User: A lone tryptophan marks the binding site on this target, a putative restriction endonuclease domain-containing protein from Streptomycetaceae.

The target sequence: MLVVEIVSKSNPETDYQNKVRDYAAMGIPLYLLVDPREGTGIVYSQPGYASREKFVFGDTVLVGPWSIDTSGLLTYA

The starting 83-residue minibinder: MSKKKREMKEQVRHEVQAVRLLISAGVGPIYFNNKGPPKYRRREQELIDEYARRIRKTKSKKEKDRLYDELERELEKAVDEYI

The predicted pose of the binder on its target:
Amino acid sequence: MLVVEIVSKSNPETDYQNKVRDYAAMGIPLYLLVDPREGTGIVYSQPGYASREKFVFGDTVLVGPWSIDTSGLLTYA
Amino acid sequence: MSKKKREMKEQVRHEVQAVRLLISAGVGPIYFNNKGPPKYRRREQELIDEYARRIRKTKSKKEKDRLYDELERELEKAVDEYI
Repeated sequence: MLVVEIVSKSNPETDYQNKVRDYAAMGIPLYLLVDPREGTGIVYSQPGYASREKFVFGDTVLVGPWSIDTSGLLTYA
Repeated sequence: MSKKKREMKEQVRHEVQAVRLLISAGVGPIYFNNKGPPKYRRREQELIDEYARRIRKTKSKKEKDRLYDELERELEKAVDEYI
């Protein structure tokens, strides 16, 4: 199971950090946070989200068993 | 049109690009938990699930591209209706 979130232009930092905590507590195994404001993201994995791999758009990242080429992701205008 | 509605429509473009990359990589069920009213979020996930099912069954790149374009338009309609 993979949960994905696209950060909005007006999304406050504390709002998605609360989601990170809540998803980890719910046992969601994979959480992909995509931030088109800066062209970055984070992959949260492993129990308690012990793995937190930051990436920039253009990187190839591992999300569970899948290798994702992020070069197609867009930034906000 | 409100600033919130414009921002949500811009976000839709990013969301569909993410769906495209994830499906292309062979990712199975994809769940989005973006901000929005519950009725919008329900419709949003319904559209993504339906189009992902259709796209995974299609071999033609041209037809896949048409389906992604259609998904984007349907999500914009959902923004208009529920945002």

How do they meet?

Model: Every structure and binding outcome here is predicted, not measured. The binder's first helix lies against target I6 and the stretch from I68 onward, a loop meets target W66, and a strand pairs with target L2 and V4.

User: Binder loop residue K35 forms a salt bridge with target D15. K35V would impair recognition. True?

Model: Not true; predicted recognition stays steady, so the start remains the incumbent, our best design so far. Valine only grazes target E5, D15 and K19, suggesting that the bridge adds little.

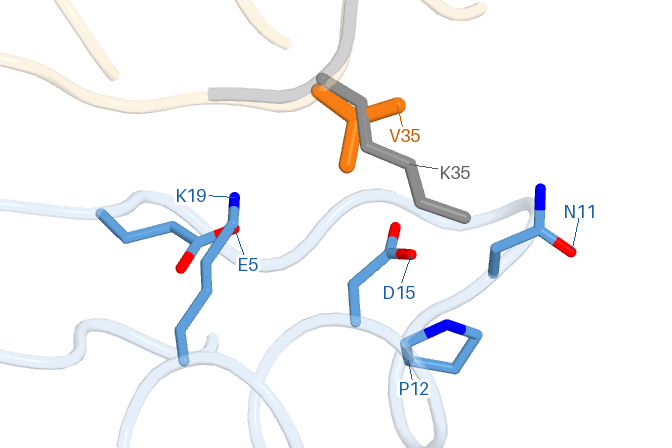
K35V is shown near target E5, D15 and K19, with the old side chain gray, the new orange and the target blue. Each close-up shows one of several predicted models, with close polar atoms joined by dashes; only those that persist from model to model count as bonds in the text.

User: Binder strand residue N33 pairs with target V4's backbone and hydrogen-bonds to Y23. Does a candidate combining N33Q and K35D bind less or more avidly?

Model: Far more avidly in the prediction, and it becomes the incumbent. Q33 keeps the pairing and contacts target E5 and K19. D35 bridges to target K19 and hydrogen-bonds to N11, perhaps outweighing repulsion from nearby E5 and D15. Neither replacement earns the credit alone.

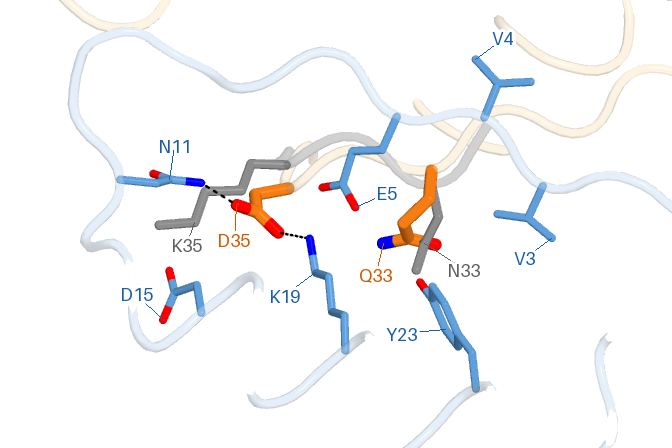
N33Q and K35D are shown with target V4, E5, N11, D15, K19 and Y23.

User: Binder loop residue P29 just brushes target L2. Does the P29D candidate bind more tightly than the incumbent?

Model: No, predicted binding is essentially unchanged, and proline stays. Aspartate is similarly remote from target L2, so this position probably contributes little.

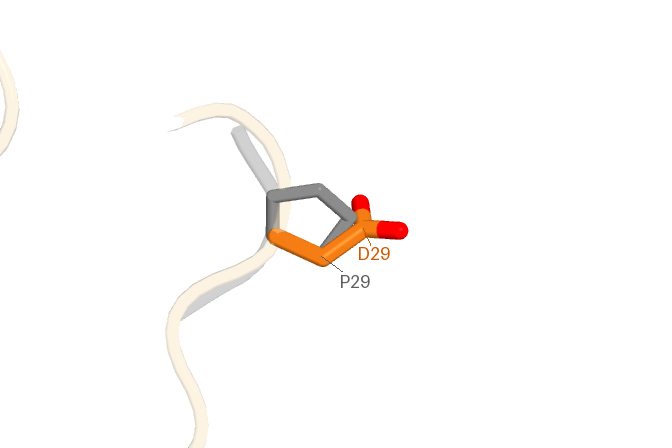
P29D is shown with no target residue close enough to draw.

User: Binder loop residue V27 rests against target W66. Is the effect of V27F on affinity positive, negative or null?

Model: Strongly negative, as modelled. Phenylalanine reaches target L2, V63, W66 and I68, but binder F32 loses target I6. The ring may displace the binder despite its added contacts.

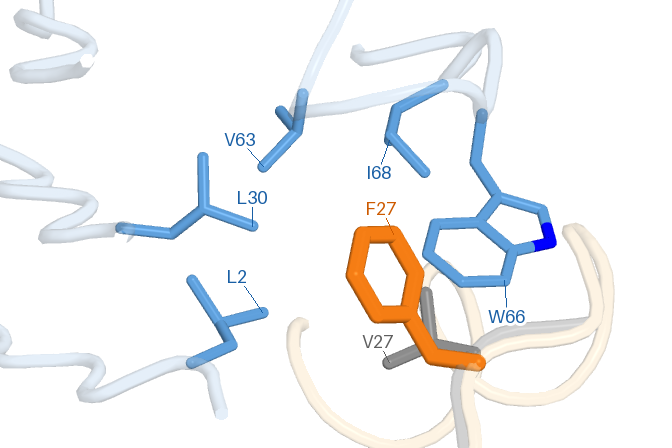
V27F is shown with target L2, V63, W66 and I68.

User: Binder loop residue N34 hardly reaches target E5. N34H would impair recognition. True?

Model: True, predicted recognition is impaired. Histidine only skims target E5 and K19, while binder Q33 loses target E5 and binder D35 shifts its hydrogen bond from target N11 to T14. The cost may lie in disturbing these neighbors.

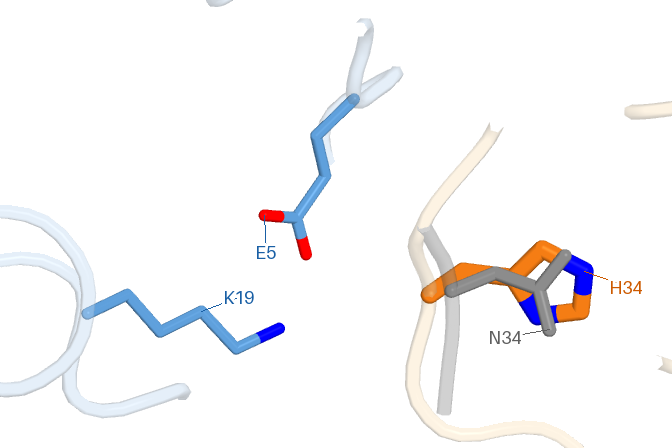
N34H is shown with target E5 and K19.

User: Binder helix residue E10 bridges to target K9 and touches Y76, while binder Q33 contacts target V4, E5 and K19. Do E10L and Q33Y together make binding less or more avid?

Model: Less avid, by prediction. L10 touches target K9 and Y76 without a salt bridge, and Y33 keeps its pairing while leaning on target K19 and Y23. Losing the charge may hurt, but either replacement could be responsible.

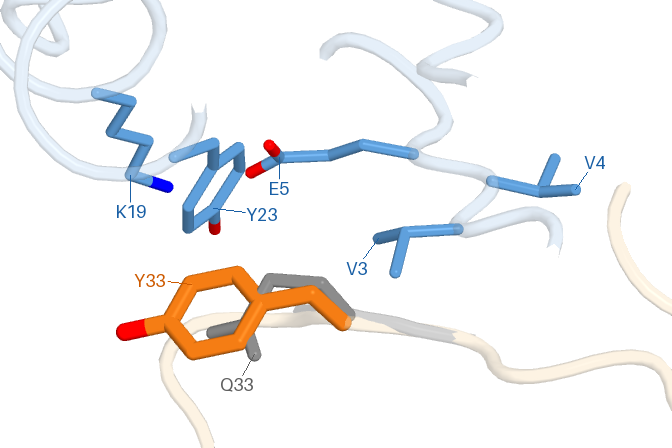
Q33Y is shown with target V4, E5, K19 and Y23.

User: Binder A25, ending the helix, sits against target I68. Does the A25L candidate bind more tightly?

Model: No; computed binding is much weaker. Leucine contacts target W66 and I68, but binder G26 loses its backbone hydrogen bond to that tryptophan. A small side chain probably lets the loop approach closely.

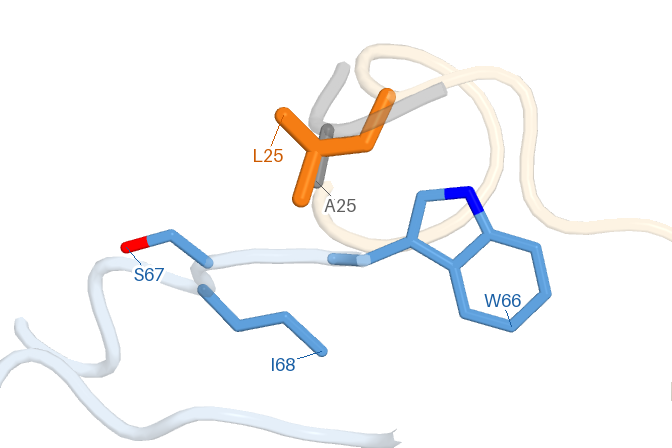
A25L is shown with target W66, S67 and I68.

User: Binder Q33's side chain lies along target E5 and K19. Is the effect of Q33M positive, negative or null?

Model: Negative for predicted affinity. Methionine keeps the backbone pairing but turns toward target V3 and Y23. Glutamine's polar amide may better suit the charged residues here.

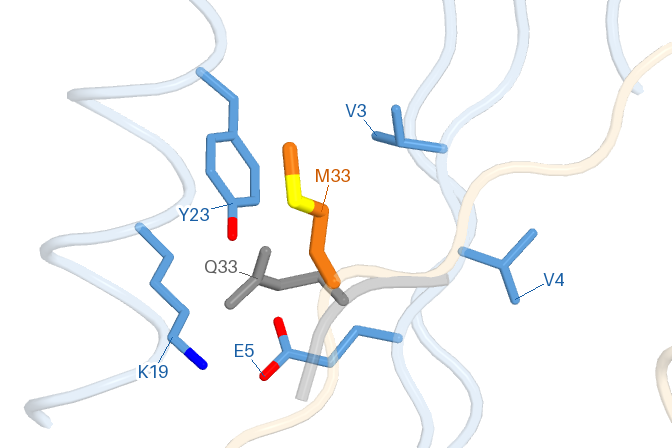
Q33M is shown with target V3, E5, K19 and Y23.

User: Binder helix residue H14 contacts target P36, L74, T75 and Y76, and hydrogen-bonds to L74's backbone. H14S would impair recognition. True?

Model: Not true; predicted recognition improves, and H14S joins the incumbent. Serine makes only faint contact, while binder Q17 now bonds to target L74's backbone. Removing bulk may let the helix settle better.

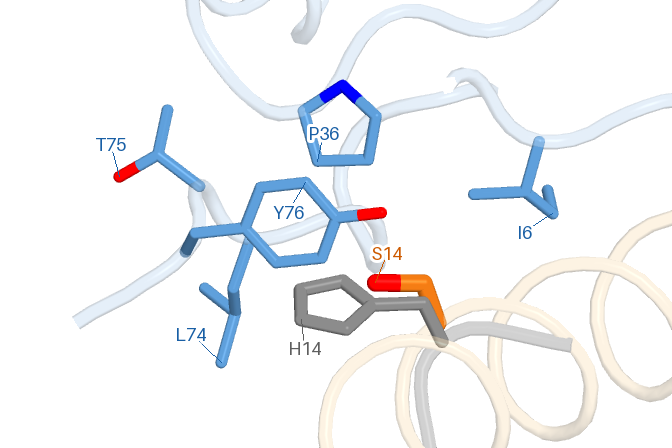
H14S is shown with target I6, P36, L74, T75 and Y76.

User: Back at binder V27, against target W66, does the V27G candidate bind less or more avidly?

Model: Far less avidly, as modelled. Glycine scarcely reaches target W66, and binder A25 loses target I68. Taken with the phenylalanine result, this suggests a need for an intermediate size.

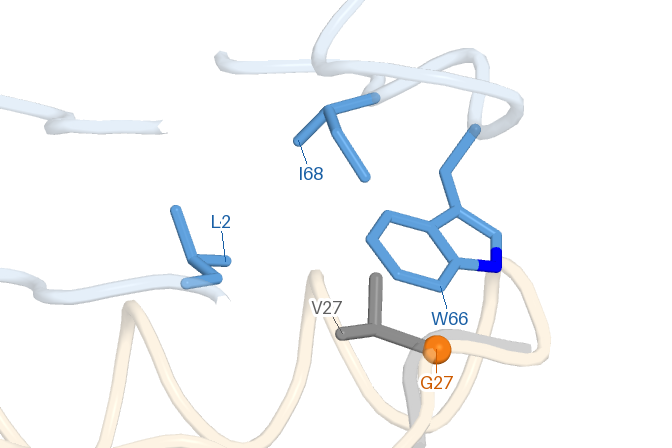
V27G is shown with target L2, W66 and I68.

User: Binder E10 still bridges to target K9 and touches Y76. Does the E10W candidate bind more tightly?

Model: No; predicted binding is far weaker. Tryptophan spreads over target P36, L74, T75 and Y76. The salt bridge and binder Q17's hydrogen bond both disappear, and the added packing apparently cannot compensate.

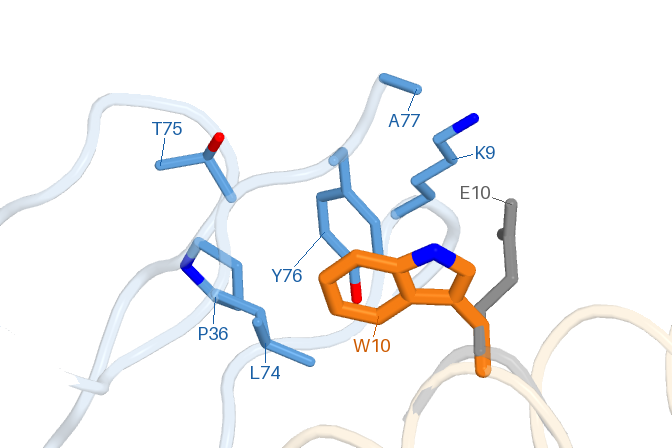
E10W is shown with target K9, P36, L74, T75 and Y76.

User: Binder helix residue A18 lightly brushes target I6 and L73. Is the effect of A18I positive, negative or null?

Model: Negative for computed affinity. Isoleucine reaches target I6 and V34, but binder A25 comes off target I68. Filling this space may lever the helix's end away.

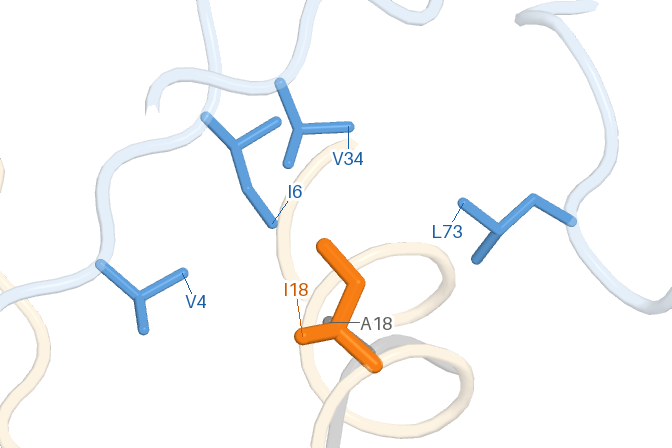
A18I is shown with target V4, I6, V34 and L73.

User: Binder helix residue Q17 rests on target L74 and hydrogen-bonds to its backbone. Q17Y would impair recognition. True?

Model: True, recognition is expected to suffer. Tyrosine still touches target L74 but lacks the hydrogen bond, which is the likely cost.

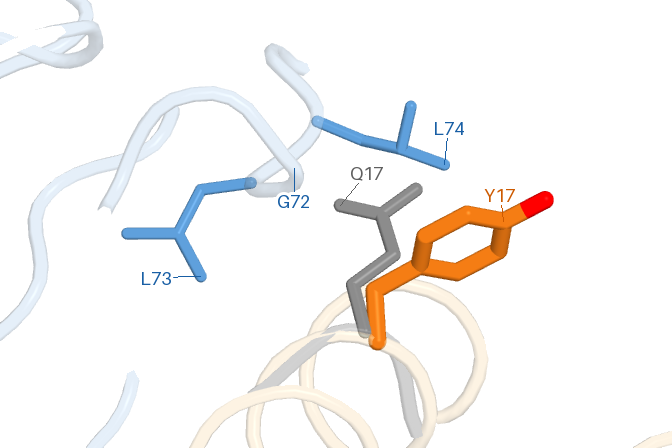
Q17Y is shown with target G72, L73 and L74.

User: Binder Q17 holds target L74, and binder Q33 pairs with target V4 and touches E5. Does a candidate with Q17K and Q33P bind less or more avidly?

Model: Much less avidly, by prediction. K17 contacts target L73 and L74, P33 contacts target V3, and both positions lose their hydrogen bonding. Proline lacks the backbone NH used in strand pairing, making it a plausible culprit, though its effect is not isolated.

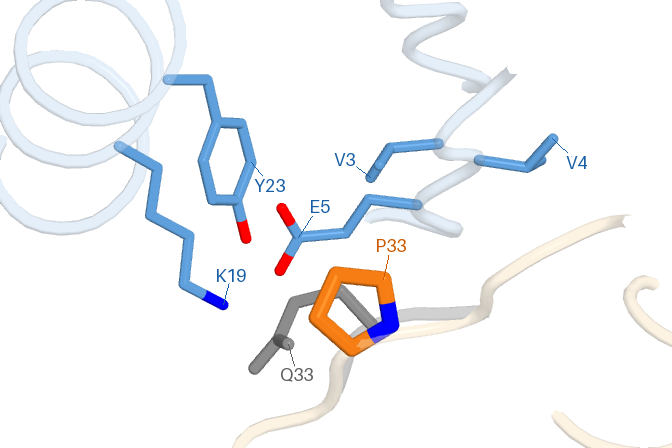
Q33P is shown with target V3, V4 and E5.

User: Binder strand residue Y31 touches target M1 and V3 and pairs with L2 and V4. Does the Y31I candidate bind more tightly?

Model: No, modelled binding is about the same, so tyrosine stays. Isoleucine loses target M1 but keeps V3 and the pairing, suggesting that the backbone matters more than the ring.

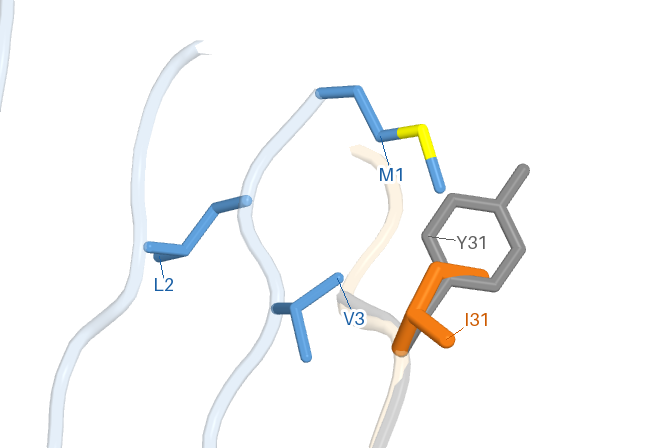
Y31I is shown with target M1, L2 and V3.

User: Binder helix residue Q11 lies against target I6. Is the effect of Q11I positive, negative or null?

Model: Positive for predicted affinity, and this candidate becomes the incumbent. Isoleucine contacts target I6 and S8, while binder S14 and E15 also close on target I6. A nonpolar side chain probably covers that hydrophobic residue better.

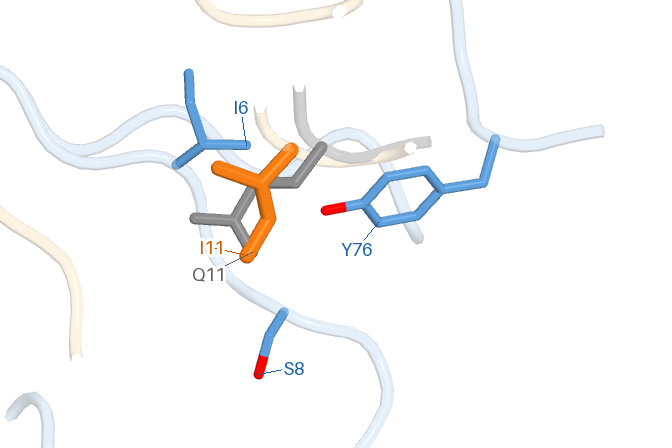
Q11I is shown with target I6, S8 and Y76.

User: Binder D35 bridges to target K19 and hydrogen-bonds to N11, close to acidic E5 and D15. D35W would impair recognition. True?

Model: True, computed recognition declines. Tryptophan merely rests on target N11. Aspartate's polar bonds seem worth the nearby repulsion.

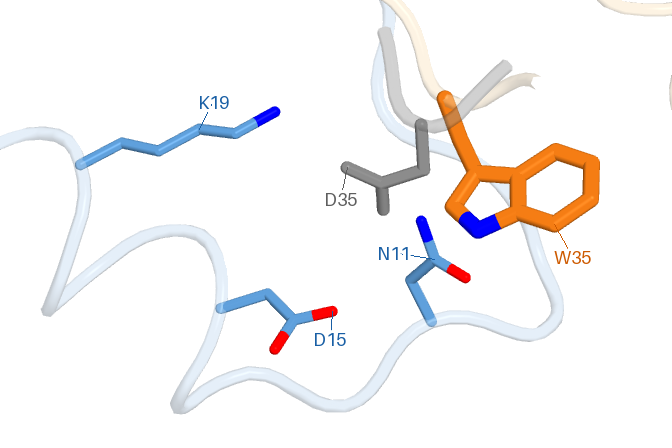
D35W is shown with target N11, D15 and K19.

User: Binder helix residue L22 contacts target L2 and I68, and binder V27 meets target W66. Do L22W and V27E together make binding less or more avid?

Model: Less avid, as predicted. W22 touches target L2 and W66, and E27 also meets W66, but binder G26 loses its hydrogen bond there. Added bulk, charge beside a hydrophobic patch, or both could explain it.

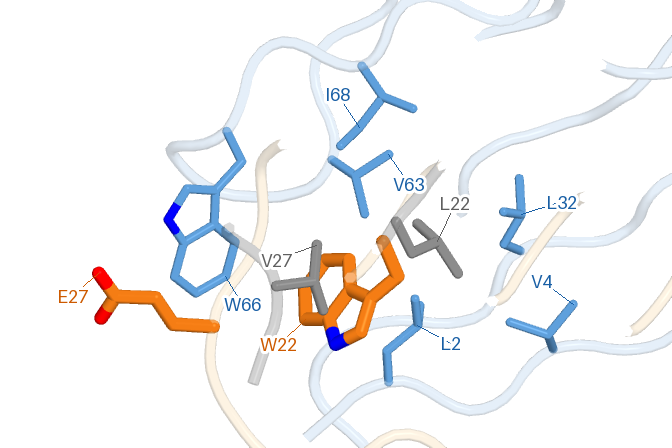
L22W and V27E are shown with target L2, W66 and I68.

User: Which design is best overall?

Model: The incumbent carrying Q11I, H14S, N33Q and K35D, which has a confidently modelled interface and is predicted to bind far better than the start.

Its sequence: MSKKKREMKEIVRSEVQAVRLLISAGVGPIYFQNDGPPKYRRREQELIDEYARRIRKTKSKKEKDRLYDELERELEKAVDEYI

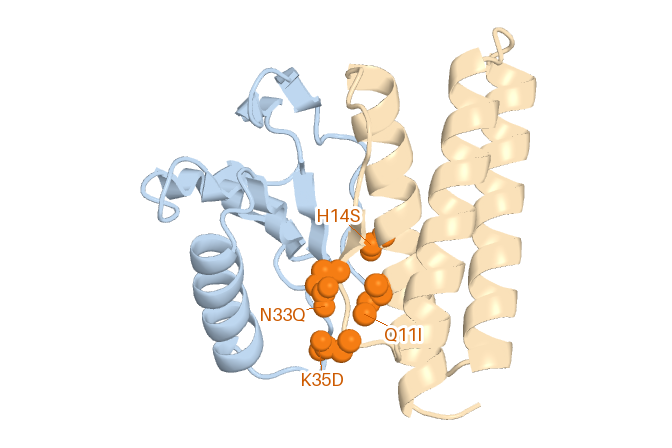
The final complex is shown with the target pale blue, the binder pale orange and the changed side chains as orange spheres.

User: What does this target want from a binder?

Model: The predictions favor a strand whose positions 31 and 33 pair with target L2 and V4, with tyrosine or isoleucine at 31 and glutamine at 33. Just beyond it, they favor aspartate at 35, facing target K19 and N11.

On the binder's helix, they favor glutamate at 10 for target K9, hydrophobic isoleucine at 11 for target I6, glutamine at 17 for target L74's backbone, and small residues at 14, 18 and 25. Binder L21 and L22 cover target I68, while binder G26 and a medium-sized, nonpolar V27 hold target W66.

They disfavor bulk at the small helix positions, tryptophan at 10 or 35, histidine at 34, a much larger or smaller residue at 27, and probably proline in the strand. Extra packing tends not to pay when it costs an existing hydrogen bond or salt bridge.